User: The target is a Mycoplasmatota protein containing a bacterial transcription activator effector binding domain: MAITLVQLEPRTLACVSDRDETLAFQKLETFLSEAGITPEHRYQNEMVMKKNGVRLALYIKYACVPSGMAKTKEIKVIDLPGGPAMSYRVSEAGYVALMDGDGRGALEEFMKENNLWWDLRQMIALAEPKDENGAVVYDILFPVKRK
My starting minibinder is: DFFEEMIKEIKKLAEEGKFEEVGFEAIFVLFKLYLQIFFGGDDDPKIHKEILEELKEIAKEVEKKKKENGEPYDEDSDQQFAGIDYLEKLLKKN

Folding the sequences together gives this model.
């Protein structure tokens, strides 16, 4: 899958995490419904830890919300300044590999070839699930800057 | 432990003079640490602080070795460790 460089607008994200992915989704959707928000984009990420062969994940769900949105006890709000980002389309297996800390070589080679580094103001990876002929793929955004 | 293994690998890369790889692996650790601090709940902040101190020591070693090798210290290339200051501030707030 190709990596491309895209330009992101500034954005505000409502986000929530849970060990139960369905519950993370439901919490965020309840918040959006109660606020009357239909987000332009939904994203996800996972914090994966492996110990003694056991995979533990914390699932994170994000949604674009209006600027100035107030947080709740369960829903955090972050502001991202935008700017250039790598967009990397991966299969579901590629997404799982990246979340496990594998498969980073393509991103690193693209960064080397294009003289890019991570945008430390935005220490985030935002995966947008897509349907491609009945299969789930992901467009993952990685904020970057010129070296 | 994931962080201990990653720190060990980063130290090895630094000893071998593979400073670009140090940068990539250090940022991966910082990214994981950020998610733990921001989303992880009641994690022990002593562990997070210890990881950040290890990364600081590695950054000092990389700077020293670049100077010894006559290699330029490129503020942009080495900004991967600027994320340490960001995470330290985040830990103090939480």
């Amino acid at each position: 899958m190709a990596i491309t460089l895209v330009q992101l607008e500034p954005r505000t994200l409502a986000c929530v995490s849970d060990r139960d992915e369905t519950l993370a989704f439901q919490k965020l959707e309840t918040f959006l419904s109660e606020a009357g928000i239909t987000p332009e984009h939904r994203y996800q990420n996972e914090m994966v830890m492996k110990k003694n062969g056991v995979r533990l994940a914390l699932y994170i769900k994000y949604a674009c919300v209006p600027s100035g949105m107030a947080k709740t006890k369960e829903i955090k709000v972050i502001d991202l300044p935008g700017g250039p980002a790598m967009s990397y389309r991966v299969s579901e297996a590629g997404y799982v590999a990246l979340m496990d800390g594998d498969g980073r070589g393509a991103l690193e080679e693209f960064m080397k070839e294009n003289n890019l580094w991570w945008d430390l103001r935005q220490m985030i990876a935002l995966a947008e699930p897509k349907d491609e002929n009945g299969a789930v793929v992901y467009d993952i955004l990685f904020p970057v800057k010129r070296k | 432990d994931f962080f201990e293994e990653m720190i060990k690998e980063i130290k090895k890369l630094a000893e071998e003079g593979k400073f670009e790889e140090v940068g990539f692996e250090a940022i991966f650790v910082l990214f994981k640490l950020y998610l733990q601090i921001f989303f992880g709940g009641d994690d022990d902040p002593k562990i997070h602080k210890e990881i950040l101190e290890e990364l600081k020591e590695i950054a000092k070693e990389v700077e020293k070795k670049k100077k010894e090798n006559g290699e330029p210290y490129d503020e942009d290339s080495d900004q991967q460790f600027a994320g340490i200051d960001y995470l330290e501030k985040l830990l103090k707030k939480n």
Where does it sit?

Reply: Binder helix 2 runs from target Trp117 and Arg104, past Met123 and Met47, to Ile60 and Lys76. Helix 4 reaches target Lys145 and Lys147. All structures and binding effects here are computed estimates, untested by experiment. Each variant is built on and compared with the incumbent, the best design so far.

User: Binder Phe2 touches target Met49, Phe24 meets Glu108, Met111, Lys112 and Trp117, and Phe28 meets Gly101 and Arg104. Do Phe2Tyr, Phe24Tyr and Phe28Tyr impair binding?

Reply: No; predicted binding is left intact, and the incumbent stays. Tyr28 hydrogen-bonds to the target's Gly101 backbone, while Tyr2 loses Met49 and Tyr24 loses Met111 and Trp117. Gains and losses may cancel.

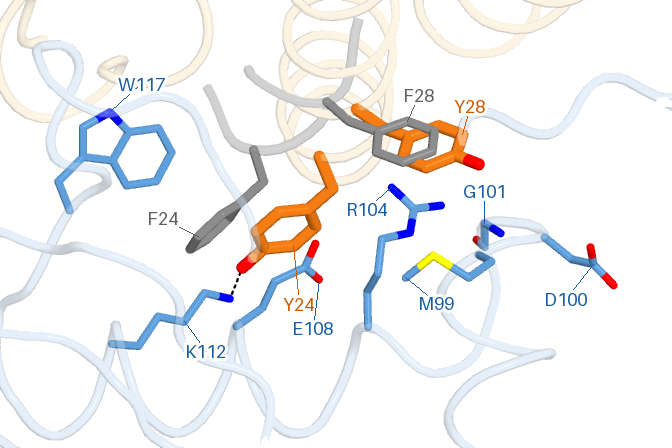
Phe24Tyr and Phe28Tyr near target Gly101 and Glu108, with old side chains gray, new ones orange and target residues blue. Here and below, any dashes link polar atoms that lie close in one sampled model; the text counts only contacts that most of the models share.

User: Binder Leu35 touches target Met47, Phe39 meets Cys15, Ser17, Ile60 and Lys76, and Asp76 meets Lys147. With Leu35Phe, Phe39Ile and Asp76Met, would binding get stronger?

Reply: No, it is predicted to weaken greatly, so the incumbent stays. The variant cannot be placed reliably, leaving no contacts to explain why.

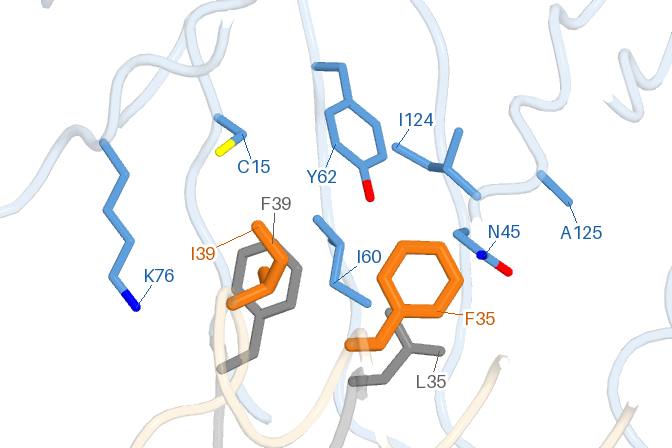
Phe39Ile and Leu35Phe near target Cys15 and Ile60.

User: Binder Gln80 rests against target Trp117. Evaluate Gln80Val: better binder, worse binder, or equivalent?

Reply: Equivalent in the prediction, and not kept. Val80 makes no lasting target contact, suggesting the glutamine's contact is dispensable.

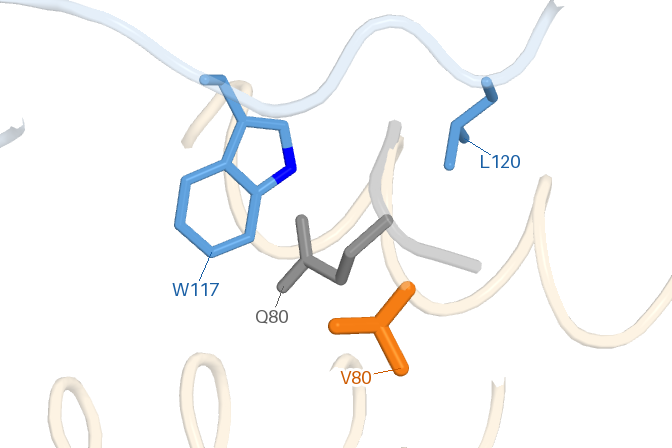
Gln80Val near target Trp117 and Leu120.

User: Binder Ile27 touches target Trp118, and Gln79 hydrogen-bonds to Lys145. Tell me what Ile27Val with Gln79Asp does to affinity.

Reply: It raises predicted affinity, making this the incumbent. The smaller Val27 contacts both target Trp117 and Trp118, and Asp79 forms a salt bridge with Lys145. Closer fit or charge pairing could be responsible.

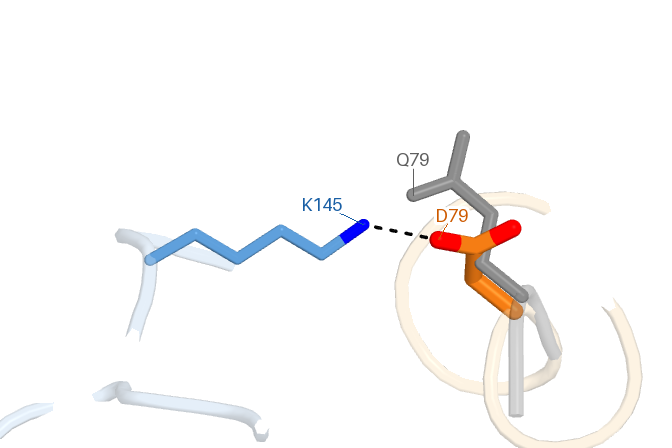
Gln79Asp near target Lys145.

User: Binder Phe24 still lies against target Met111 and its neighbors, Glu25 pairs with Arg104 near Glu108, and Phe31 touches Trp118 and Met123. I'm worried Phe24Tyr, Glu25Leu and Phe31Tyr might wreck binding. Should I be?

Reply: Yes, binding is predicted to worsen sharply, and none is kept. Tyr24 hydrogen-bonds to target Leu116 and Trp118, and Tyr31 to Asn45 and Ala125. However, Leu25 cannot form the salt bridge, and binder Lys32 loses its bond to target Val48. The new bonds may not repay the cost of burying hydroxyls.

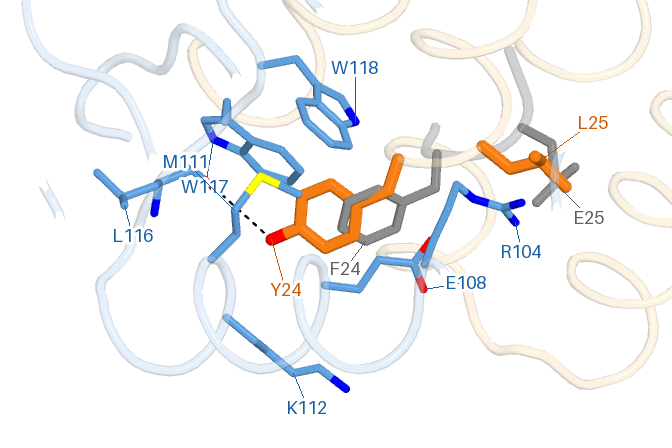
Phe24Tyr and Glu25Leu near target Arg104, Leu116 and Trp118.

User: Binder Lys32 hydrogen-bonds to the target's Val48 backbone, and Phe39 sits among Cys15, Ser17, Ile60, Tyr62 and Lys76. Do Lys32Arg and Phe39Tyr impair binding?

Reply: Yes, modeled binding is impaired, so the incumbent stays. Arg32 keeps the bond, and Tyr39 hydrogen-bonds to target Ser17 and Tyr62 but leaves Lys76. Binder Phe2 and Phe3 lose target Met49, so the larger side chains may shift the binder.

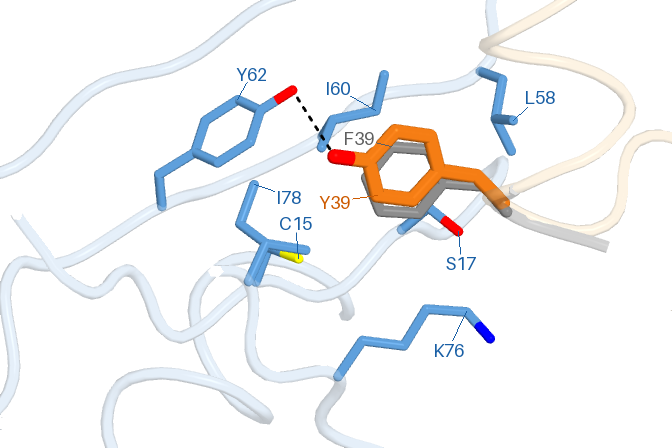
Phe39Tyr near target Ser17, Ile60 and Tyr62.

User: Binder Phe24 covers target Met111 and Trp117, and Tyr86 touches Met123. With Phe24Trp and Tyr86Gly, would binding get stronger?

Reply: No, it is expected to weaken greatly, and both are dropped. No dependable bound arrangement emerges. Tryptophan might crowd the site, or glycine might destabilize helix 4.

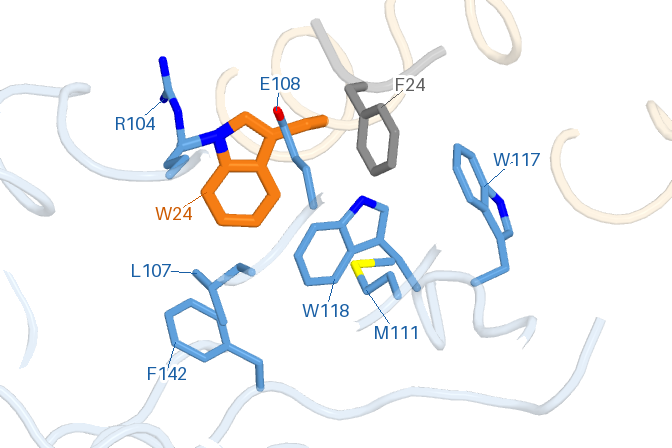
Phe24Trp near target Met111 and Trp117.

User: Binder Lys32 bonds to the target's Val48 backbone. Evaluate Lys32Met: better, worse, or equivalent?

Reply: A far worse binder by prediction, and not kept. Met32 leans on target Met47 but cannot donate that hydrogen bond, and binder Tyr86 loses target Met123. A charged donor probably matters here, although the Val48 bond also disappears with Gln80Val at no evident cost.

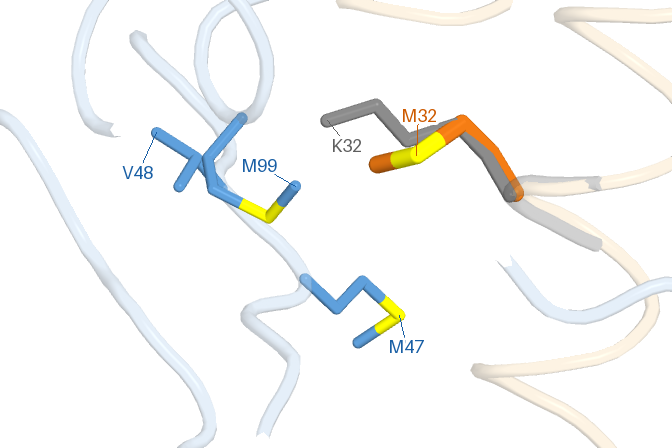
Lys32Met near target Met47 and Val48.

User: Binder Phe24 touches target Glu108, Met111, Lys112 and Trp117, Phe28 meets Gly101 and Arg104, and Phe38 meets Lys76 and Ile78. Tell me what Phe24Gln, Phe28Arg and Phe38Glu do to affinity.

Reply: They raise computed affinity, and all carry forward. Gln24 hydrogen-bonds to target Trp118, and Glu38 retains a backbone bond to Lys76. Polar side chains may suit these charged surroundings. The contacts explain this only partly, since Arg28 lies against the like-charged target Arg104, which loses its salt bridge to binder Glu25.

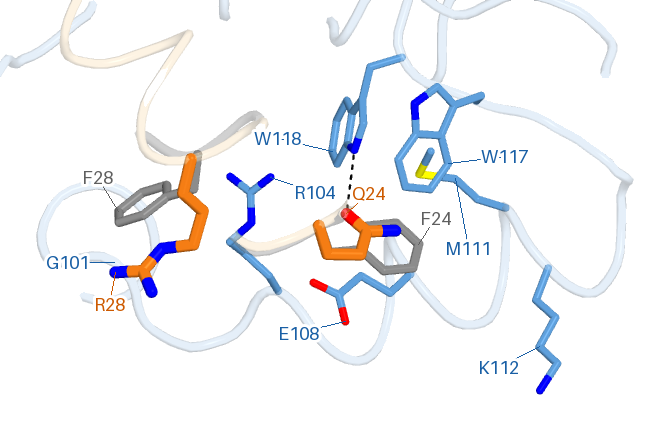
Phe24Gln and Phe28Arg near target Arg104 and Trp118.

User: Binder Phe31 touches target Met123 and Ile124, Tyr34 meets Met123, and Leu35 meets Met47 and Ile60. Should I worry that Phe31Val, Tyr34Leu and Leu35Ser might wreck binding?

Reply: Yes, predicted binding is much worse, and the incumbent stays. The binder's placement becomes uncertain. Shrinking three neighboring side chains plausibly removes too much hydrophobic surface.

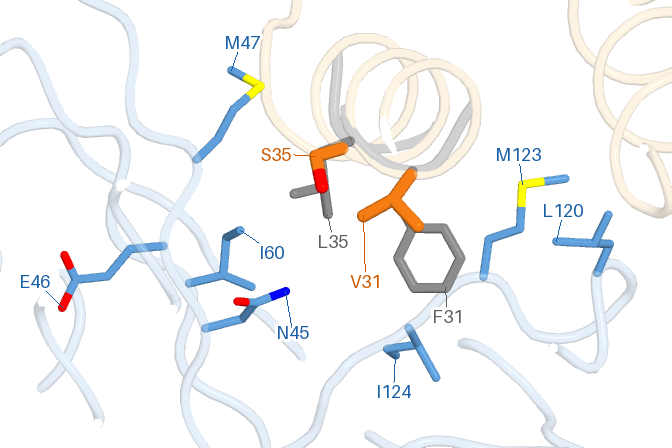
Leu35Ser and Phe31Val, overlaid on the incumbent's pose, near target Met47 and Met123.

User: Binder Gly23 grazes target Trp117, and Glu54 has no persistent target contact. Do Gly23Leu and Glu54Asp impair binding?

Reply: No; modeled binding is about the same, and neither is kept. Leu23 settles against target Trp117, binder Leu30 reaches target Met123, and Asp54 stays uninvolved. The extra contact apparently adds little.

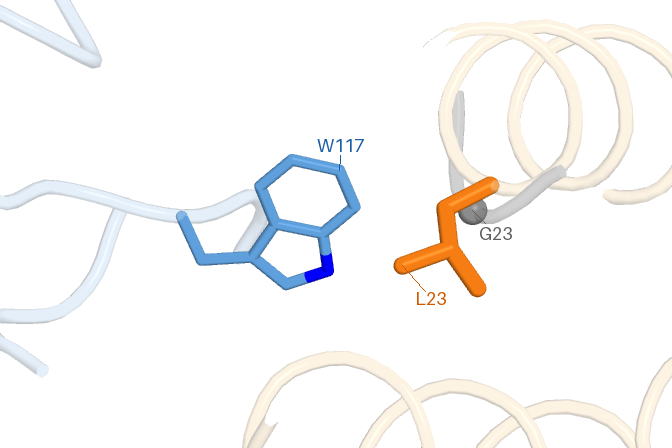
Gly23Leu near target Trp117.

User: Binder Phe31 lies against target Met123 and Ile124. With Phe31Gln, would binding get stronger?

Reply: Yes, it is predicted to strengthen, making this the incumbent. Gln31 hydrogen-bonds to target Arg104, while binder Leu30 picks up target Met123. The amide probably gives the arginine a useful partner while a neighbor covers the methionine.

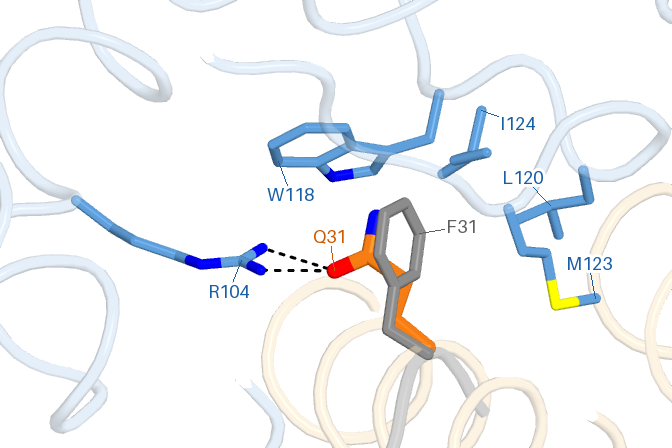
Phe31Gln near target Arg104 and Met123.

User: Binder Lys32 bonds to target Val48, Tyr34 touches Met123, and Phe39 meets Cys15, Ser17 and Ile60. Evaluate Lys32Met, Tyr34Phe and Phe39Met: better, worse, or equivalent?

Reply: Far worse in the prediction, so the incumbent stays. Phe34 and Met39 keep similar contacts, but Met32 loses the hydrogen bond. Binder Arg28 and Glu38 also lose polar links to target Gly101 and Lys76. Lys32Met is the likeliest cause, given its effect alone.

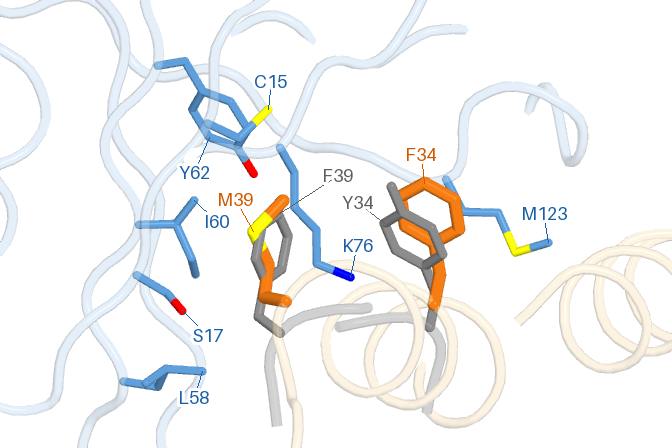
Phe39Met and Tyr34Phe near target Cys15, Ile60 and Met123.

User: Binder Asp76 forms a salt bridge with target Lys147, and Gly83 skims Leu120 and Met123. Tell me what Asp76Thr with Gly83Ala does to affinity.

Reply: It raises predicted affinity, and both carry forward. Thr76 trades the salt bridge for contact with target Trp117, and Ala83 nestles against Leu120 and Met123. Better packing and alanine's preference for helices may help, though the substitutions' shares cannot be separated.

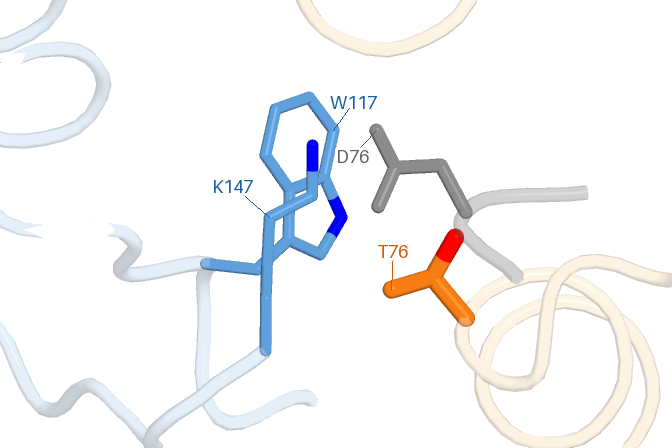
Asp76Thr near target Trp117 and Lys147.

User: Binder Phe2 now only brushes target Met49. I'm worried Phe2Tyr might wreck binding. Should I be?

Reply: No, it seems to leave predicted binding alone, and the incumbent stays. Tyr2 just grazes target Val48, suggesting a peripheral position.

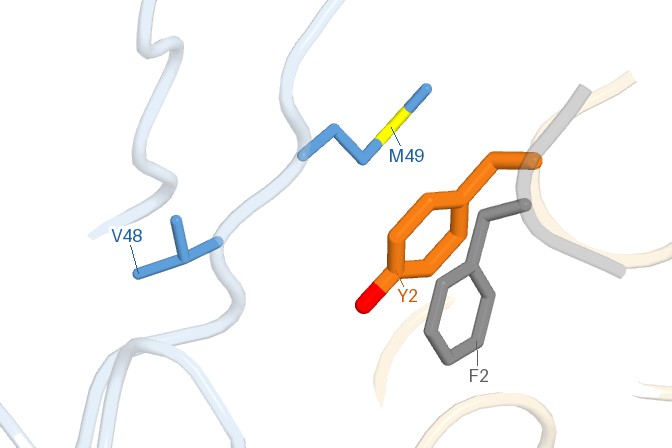
Phe2Tyr near target Val48 and Met49.

User: Which design is best overall?

Reply: The incumbent, carrying Phe24Gln, Ile27Val, Phe28Arg, Phe31Gln, Phe38Glu, Asp76Thr, Gln79Asp and Gly83Ala. It has a confidently modeled interface and is predicted to bind far better than the start.
Its sequence is: DFFEEMIKEIKKLAEEGKFEEVGQEAVRVLQKLYLQIEFGGDDDPKIHKEILEELKEIAKEVEKKKKENGEPYDETSDDQFAAIDYLEKLLKKN

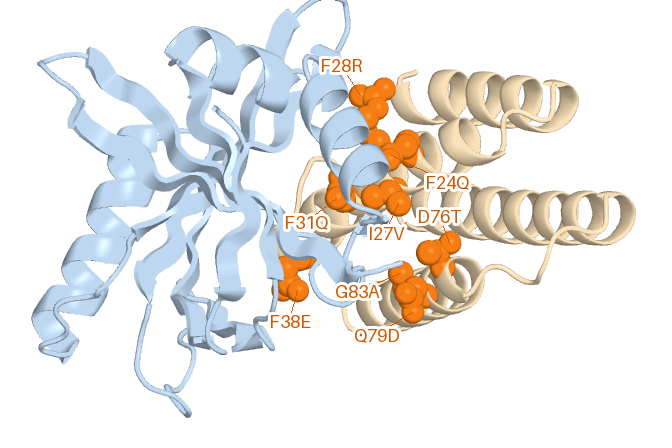
The final complex, with the target pale blue, the binder pale orange and the changed side chains as orange spheres.

User: What does this target want from a binder?

Reply: The predictions favor hydrophobic contacts interspersed with well-placed polar groups. Binder Val27 meets target Trp117 and Trp118, Leu35 meets Met47, and Phe39 meets Cys15 and Ile60, while binder Tyr34, Ala83 and Tyr86 gather around target Met123.

The clearest polar preferences, each isolated by a single substitution, are binder Lys32 at the target's Val48 backbone and Gln31 at target Arg104. Binder Gln24, Arg28 and Thr76 are favored only as parts of groups, as are the acidic Glu38 and Asp79, which face target Lys76 and Lys145.

The predictions argue against methionine at binder position 32 and against shrinking 31, 34 and 35 together. Every variant replacing binder Phe39 also fares worse, as does tryptophan at 24 with glycine at 86, though none of these isolates one substitution. Avoid judging by added hydrogen bonds alone: the variants that gain them through tyrosine show no predicted improvement.